Scientist: The target is DNA primase from Oscillatoriales.

Target sequence: MISFLWLIQSAEFPNTMISEVHVLNSMKISSEFAVRLTRLNSNKMIRVIVFLETETEAQQKSPQEVQEIAENKLNNIRPILTKYQAELLSEHPNIFGSIGVNITVAGVYALLESPSVKMIMEDQGIFPR

Starting minibinder: MSARGETLADALRLREWLERRLDRRIRRMRERGMIEDLVRNAEELKRRVMEIFDRIVELYRQQ

The predicted pose of the binder on its target:
Amino acid sequence: MISFLWLIQSAEFPNTMISEVHVLNSMKISSEFAVRLTRLNSNKMIRVIVFLETETEAQQKSPQEVQEIAENKLNNIRPILTKYQAELLSEHPNIFGSIGVNITVAGVYALLESPSVKMIMEDQGIFPR
Amino acid sequence: MSARGETLADALRLREWLERRLDRRIRRMRERGMIEDLVRNAEELKRRVMEIFDRIVELYRQQ
């Protein structure tokens, strides 16, 4: 049984042990996915769904404004995508402000630090069937 | 075919599809005997994701 009372800032993940519960309150990924990431080579390519941060407050939004914000946030992360050999699985974010990305494990960690990224989910065969 | 009507239908379908995927994932975590804290964390993440989708669906409904 694993205790999850560890709260560690993302600047350091010094313990490769389980800190899944600690990620929950500031988290952009599930604890189970975070543990899996610690066990992969940093250069391994992994497919993820990136949810872009479109809910900055203080502004009434239409669906079109949400999509425009998502596109701007995608542009903000393009340097990370380039640095970590990422491939976008679509040209534009979908109507929920998310986009599929194939990127290295190291790139996932870099995306998690970006304020333009709200959440990241592993895409284990989420393709529509 | 109206792009606005199509996008609402697309939003609802994607929401349903995602919810089913997340539920399946959580069920498999329980079947693997993962501890309850991990399962609860995944359920909370699902709740947060579905809230994002619900807000977006509502925006399309109000058009």

Colleague: Every structure and outcome we discuss is computed, with nothing measured.

Scientist: What does p.Leu14Met do, in the binder's first helix?

Colleague: It is predicted to be harmful. Leu14 rests against the target's Phe96, whereas the methionine variant cannot be placed reliably, so its contacts offer no explanation. The starting design remains the current lead.

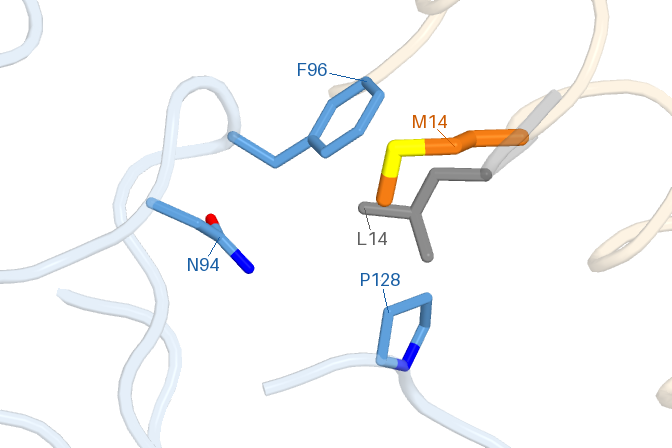
The binder's p.Leu14Met, with the old side chain in gray, the new one in orange, and target residues Asn94, Phe96 and Pro128 in blue. The close-ups each come from a single predicted structure, whose polar contacts are dashed; a bond that most other predictions lack is treated as absent in the text.

Scientist: And p.Tyr60Ser, near the end of the second helix?

Colleague: Predicted affinity decreases. Tyr60 lies against the target's Pro63 and Ile95. Serine is probably too small to cover that nonpolar patch, though there is no dependable model of this complex to check.

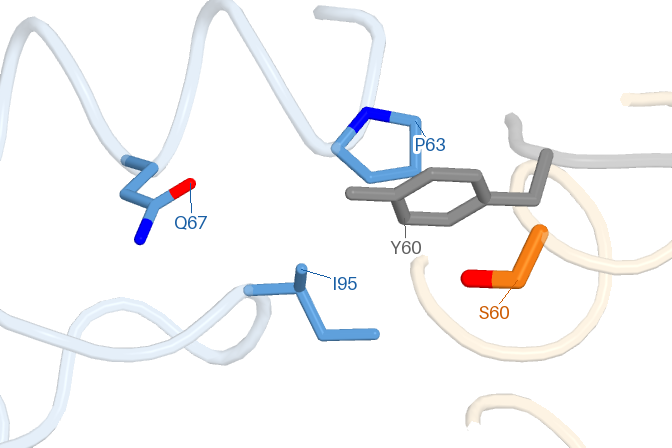
The mutation p.Tyr60Ser beside target Pro63, Gln67 and Ile95.

Scientist: How about p.Arg48Lys, midway along that helix?

Colleague: The variant ranks lower. Arg48 donates a hydrogen bond to the backbone of target Met27. Lysine keeps the charge but is shorter and may miss that bond; its placement is too uncertain to tell.

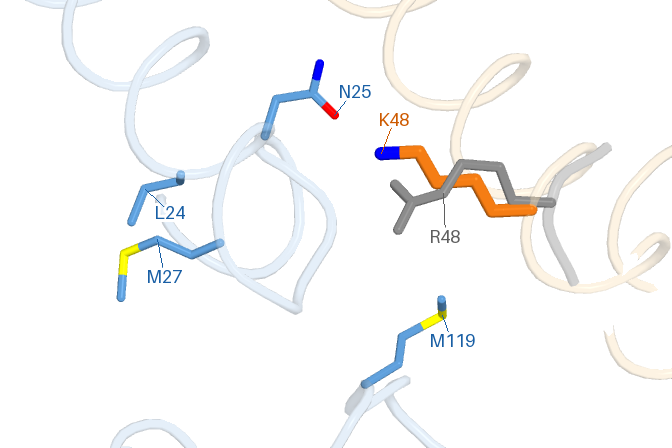
The mutation p.Arg48Lys with target Leu24, Asn25, Met27 and Met119.

Scientist: What happens with p.Ala11Met in the first helix?

Colleague: Predicted affinity decreases. Ala11 touches target Phe96, and a longer side chain might crowd that ring, but the variant settles into no trustworthy arrangement.

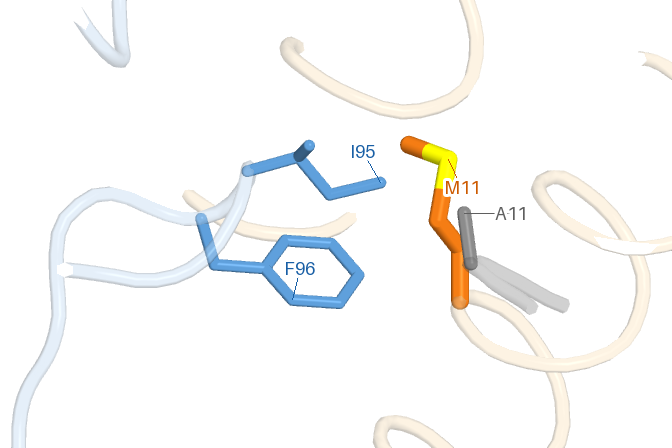
A close-up of p.Ala11Met near target Ile95 and Phe96.

Scientist: And p.Glu44Ile together with p.Tyr60Ile, both in the second helix?

Colleague: The pair is predicted to be harmful. Glu44 has no persistent target partner, while Tyr60 covers target Pro63 and Ile95. Losing the tyrosine is a plausible cause, given the serine result, but neither mutation is isolated and the new contacts are unresolved.

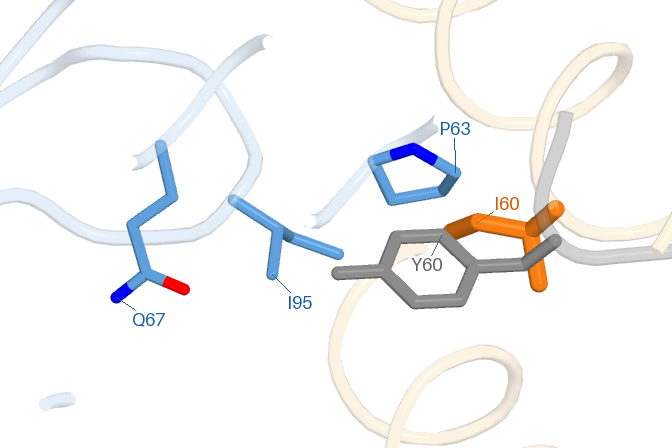
The p.Tyr60Ile site with target Pro63, Gln67 and Ile95.

Scientist: What about p.Leu45Phe in the second helix?

Colleague: The modelled interface improves greatly, and this variant becomes the current lead. Leu45 contacts target Ser30 and Met119; phenylalanine keeps both and also reaches Ile29 and Met121. The broad ring seems to fill this largely hydrophobic site between loop and strand more completely. Elsewhere, the binder's Leu18, Arg48 and Ile52 gain packing against target Met121, Met27 and Phe51, respectively.

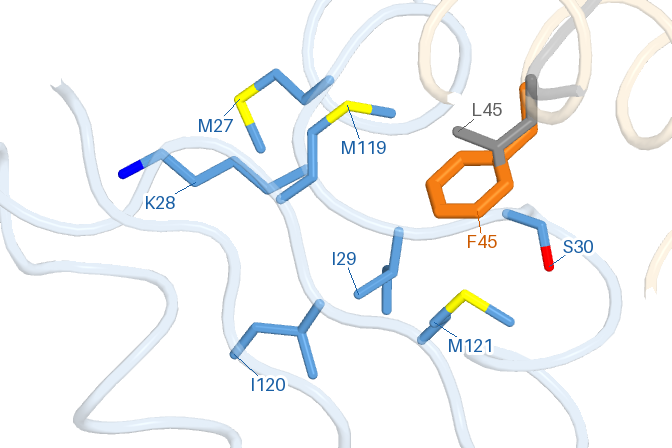
The mutation p.Leu45Phe among target residues including Ile29, Ser30, Met119 and Met121.

Scientist: With Phe45 in place, what does p.Asn41Leu do, one turn away?

Colleague: It ranks lower. Asn41 hydrogen-bonds to both the backbone and side chain of target Ser31. Leucine touches target Ser31 and His22, but its side chain cannot form those bonds, which probably explains the decline. Binder Leu38 gains a backbone hydrogen bond to Ser31, while binder Leu22, Met34 and Arg48 lose interactions.

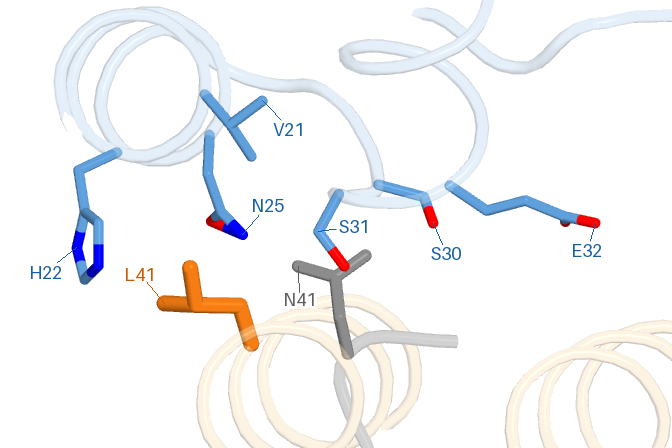
The mutation p.Asn41Leu near target His22, Ser30, Ser31 and Glu32.

Scientist: How does p.Arg48Tyr fare?

Colleague: Predicted affinity decreases sharply. In the current lead, Arg48 hydrogen-bonds to the backbone of target Ser26 and Met27 and leans on Met27 and Met119. Tyrosine preserves the packing but loses the bonds, and other binder residues lose contacts with target Phe51 and Val66. Taken with the lysine result, this suggests that arginine's reach and hydrogen-bonding geometry matter here.

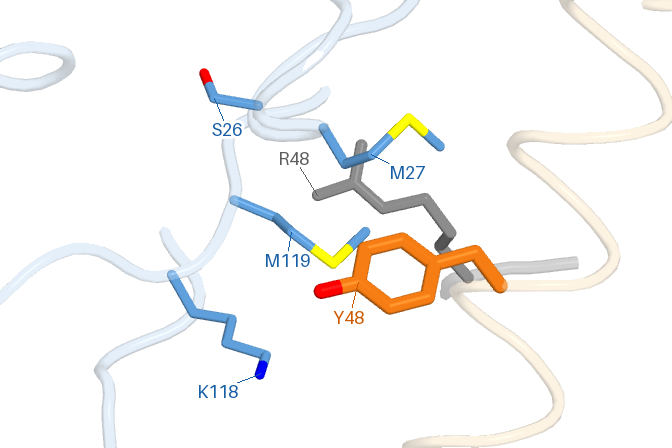
The mutation p.Arg48Tyr with target Ser26, Met27, Lys118 and Met119.

Scientist: And p.Asp37Ala, early in the second helix?

Colleague: It is predicted to be harmless, with no real gain. Neither side chain engages the target consistently, and the current lead keeps its aspartate.

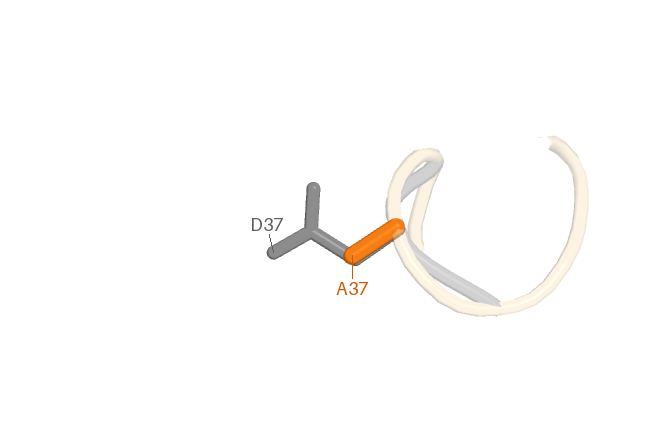
The mutation p.Asp37Ala, with no target residue near enough to draw.

Scientist: What comes of p.Tyr60Phe?

Colleague: The modelled interface deteriorates. Both rings sit against target Pro63 and Ile95, so the local contacts don't explain why the hydroxyl matters. Farther off, binder Leu22 loses target Met121, and binder Val49 loses target Phe51.

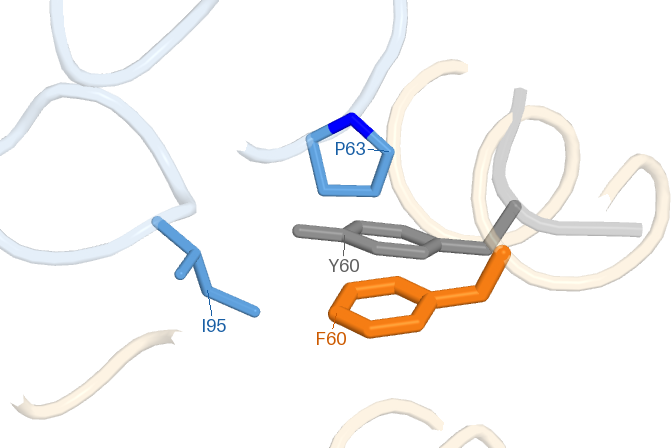
A close-up of p.Tyr60Phe beside target Pro63 and Ile95.

Scientist: Suppose the first helix carries both p.Ala11Leu and p.Met29Tyr?

Colleague: That variant ranks far lower. Ala11 meets target Phe96 and Met29 meets target Glu32, but with the replacements no reliable complex emerges. Crowding at binder position 11 would fit the earlier methionine result, although either mutation could be responsible.

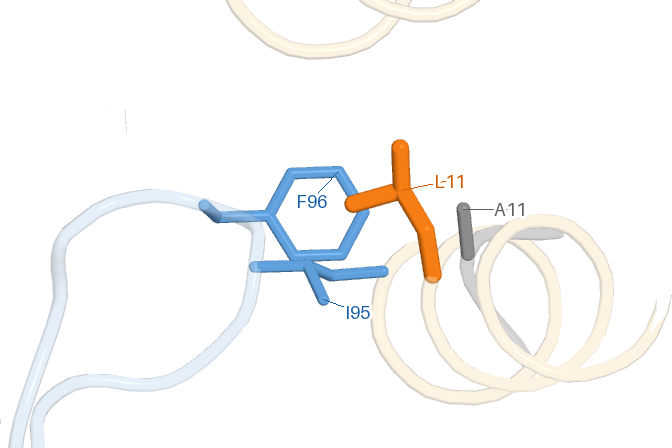
The p.Ala11Leu site near target Ile95 and Phe96, with the variant superimposed on the earlier design's pose.

Scientist: What about combining p.Leu14Met and p.Asp37Ala?

Colleague: Predicted affinity increases, and both join Phe45 in the current lead. Leu14 contacts target Phe96 and Pro128; Met14 adds Phe127, although binder Leu22 loses target Met121. Ala37 has no lasting contact and made no difference alone, which points toward the flexible methionine fitting among the aromatic rings. Yet Met14 ranks lower in the starting design, so any benefit appears to depend on Phe45, Ala37 or both.

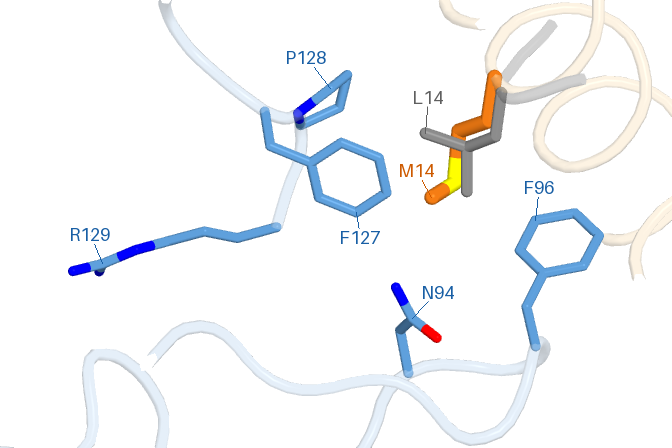
The p.Leu14Met site with target Asn94, Phe96, Phe127, Pro128 and Arg129.

Scientist: And p.Arg21Ser in the first helix with p.Arg55Lys in the second?

Colleague: The ranking hardly moves, so neither is kept. Arg21 only grazes target Gln124 and Gly125, while serine contacts Ile126. Lys55 retains the salt bridge to target Glu55 without arginine's packing, suggesting that positive charge may suffice there. Binder Thr7 and Trp17 lose contact with target Ile95 and Phe127, respectively.

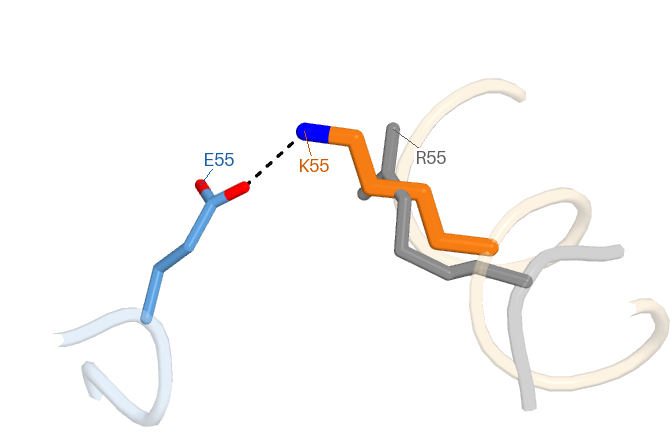
The p.Arg55Lys site beside target Glu55.

Scientist: What does p.Ile52His do in the second helix?

Colleague: Predicted affinity stays about level. Ile52 touches target Phe51 and Lys118. Histidine lies against target Phe51 and Met119 and hydrogen-bonds to Lys118 and the backbone of Phe96. Those bonds may be offset by the cost of burying a polar ring, or by packing lost at binder Arg48 and Val49. Isoleucine stays.

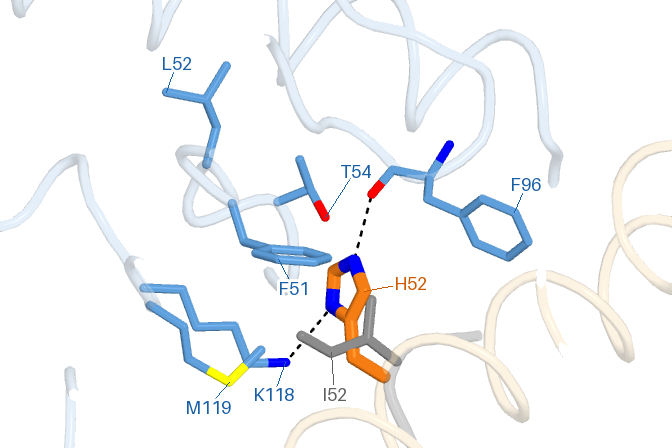
The mutation p.Ile52His near target Phe51, Phe96, Lys118 and Met119.

Scientist: How about p.Leu18Phe in the first helix?

Colleague: It is predicted to be harmless, but is not carried forward. Leu18 contacts target Met121, and the ring extends to Ile49 and Phe127 as well. Meanwhile binder Thr7 and Val49 lose target Ile95 and Phe51, perhaps cancelling the gain.

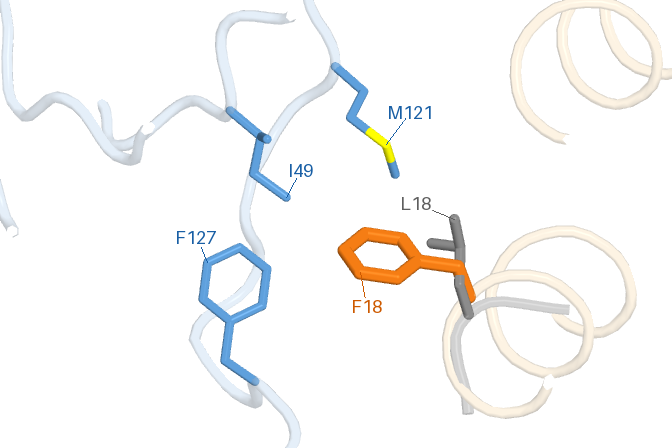
The mutation p.Leu18Phe with target Ile49, Met121 and Phe127.

Scientist: And p.Ile35Pro, in the loop between the helices?

Colleague: It ranks alongside the current lead, which stays. Either residue just brushes target Gln9, and a loop often accommodates proline more easily than a helix does. Contacts lost at binder Thr7, Met34 and Val49 carry no evident cost.

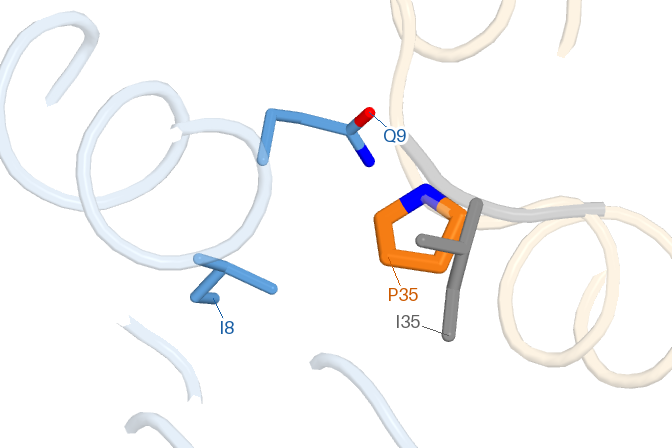
The mutation p.Ile35Pro near target Ile8 and Gln9, with the old binder superimposed on the new pose.

Scientist: What about p.Ile35Met instead?

Colleague: The modelled interface is about as good as before, and the mutation is left out. The glancing contact with target Gln9 gives way to no regular contact, and binder Arg25 loses its hydrogen bond to target Gln124.

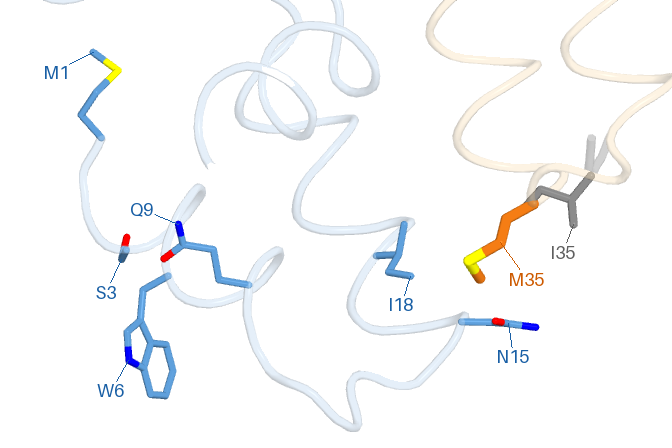
The mutation p.Ile35Met with target residues including Trp6, Gln9 and Ile18.

Scientist: What happens with p.Phe53Ala in the second helix?

Colleague: It is predicted to be helpful and enters the current lead. Phe53 contacts target Phe51 and Phe96; alanine keeps only Phe96, and the binder shifts. Binder Glu6 and Met14 now reach target Ile95, and binder Arg15 reaches Phe96. In exchange, binder Thr7, Ala11 and Met14 give up target Ile95, Phe96 and Phe127, respectively. Removing the bulky ring may let the helices settle more comfortably around this target loop.

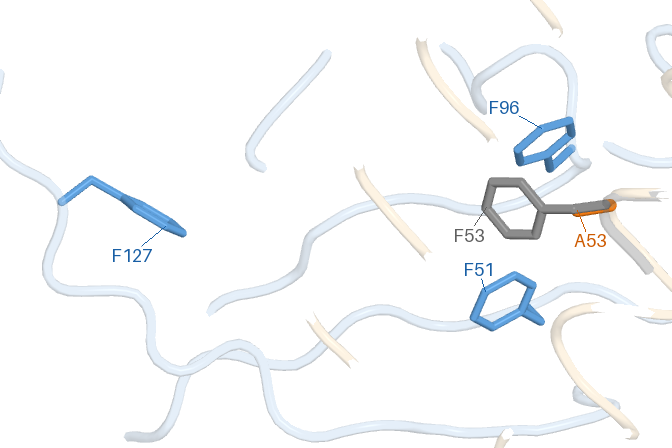
The mutation p.Phe53Ala among target Phe51, Phe96 and Phe127.

Scientist: And p.Ile35Pro on this background?

Colleague: Predicted affinity is essentially unchanged, so isoleucine remains. Neither residue holds a contact with the target, consistent with this loop position contributing little.

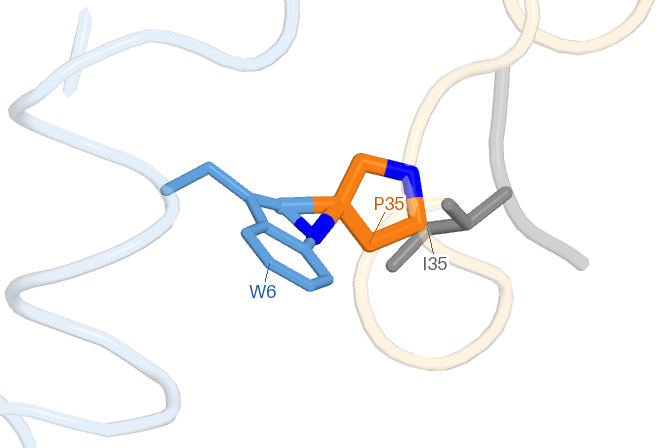
A close-up of p.Ile35Pro near target Trp6.

Scientist: Which design ranks highest overall?

Colleague: The one carrying p.Leu14Met, p.Asp37Ala, p.Leu45Phe and p.Phe53Ala. It ranks far higher than the start, and its interface is modelled with confidence.

Final sequence: MSARGETLADALRMREWLERRLDRRIRRMRERGMIEALVRNAEEFKRRVMEIADRIVELYRQQ

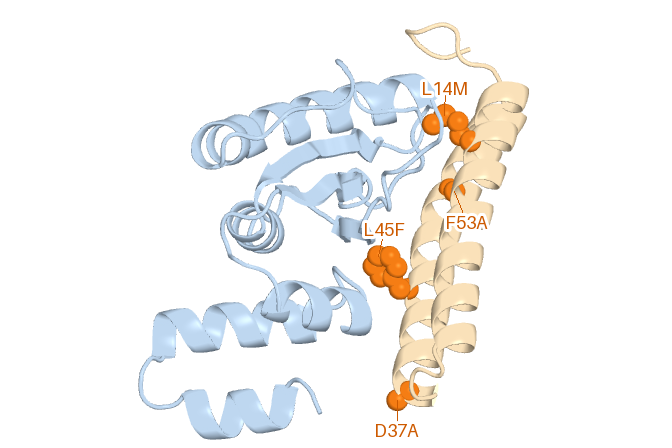
The whole final complex, with the target pale blue, the binder pale orange, and side chains that differ from the start as orange spheres.

Scientist: So what does this target want from a binder?

Colleague: The predictions favor a hydrophobic center bordered by specific hydrogen bonds. The clearest preference is for phenylalanine at binder position 45, against target Ile29, Ser30, Met119 and Met121. Beside it, they favor binder Asn41 bonding to target Ser31, and binder Arg48 bonding to the backbone of target Met27. Farther along, binder Tyr60 suits target Pro63 and Ile95 better than even phenylalanine does.

Around target Phe96, fit seems to count for more than bulk: the models prefer a small alanine at binder position 53, and methionine at 14 once Phe45 and Ala37 accompany it. Binder position 55 pairs with target Glu55 as either arginine or lysine, while binder positions 18, 35, 37 and 52 tolerate the replacements tried.

The predictions argue against replacing the binder's Asn41, Arg48 or Tyr60 and, at least before the binder shifts, against enlarging its Ala11. They also caution against trusting extra contacts alone, since a local gain can come with losses elsewhere.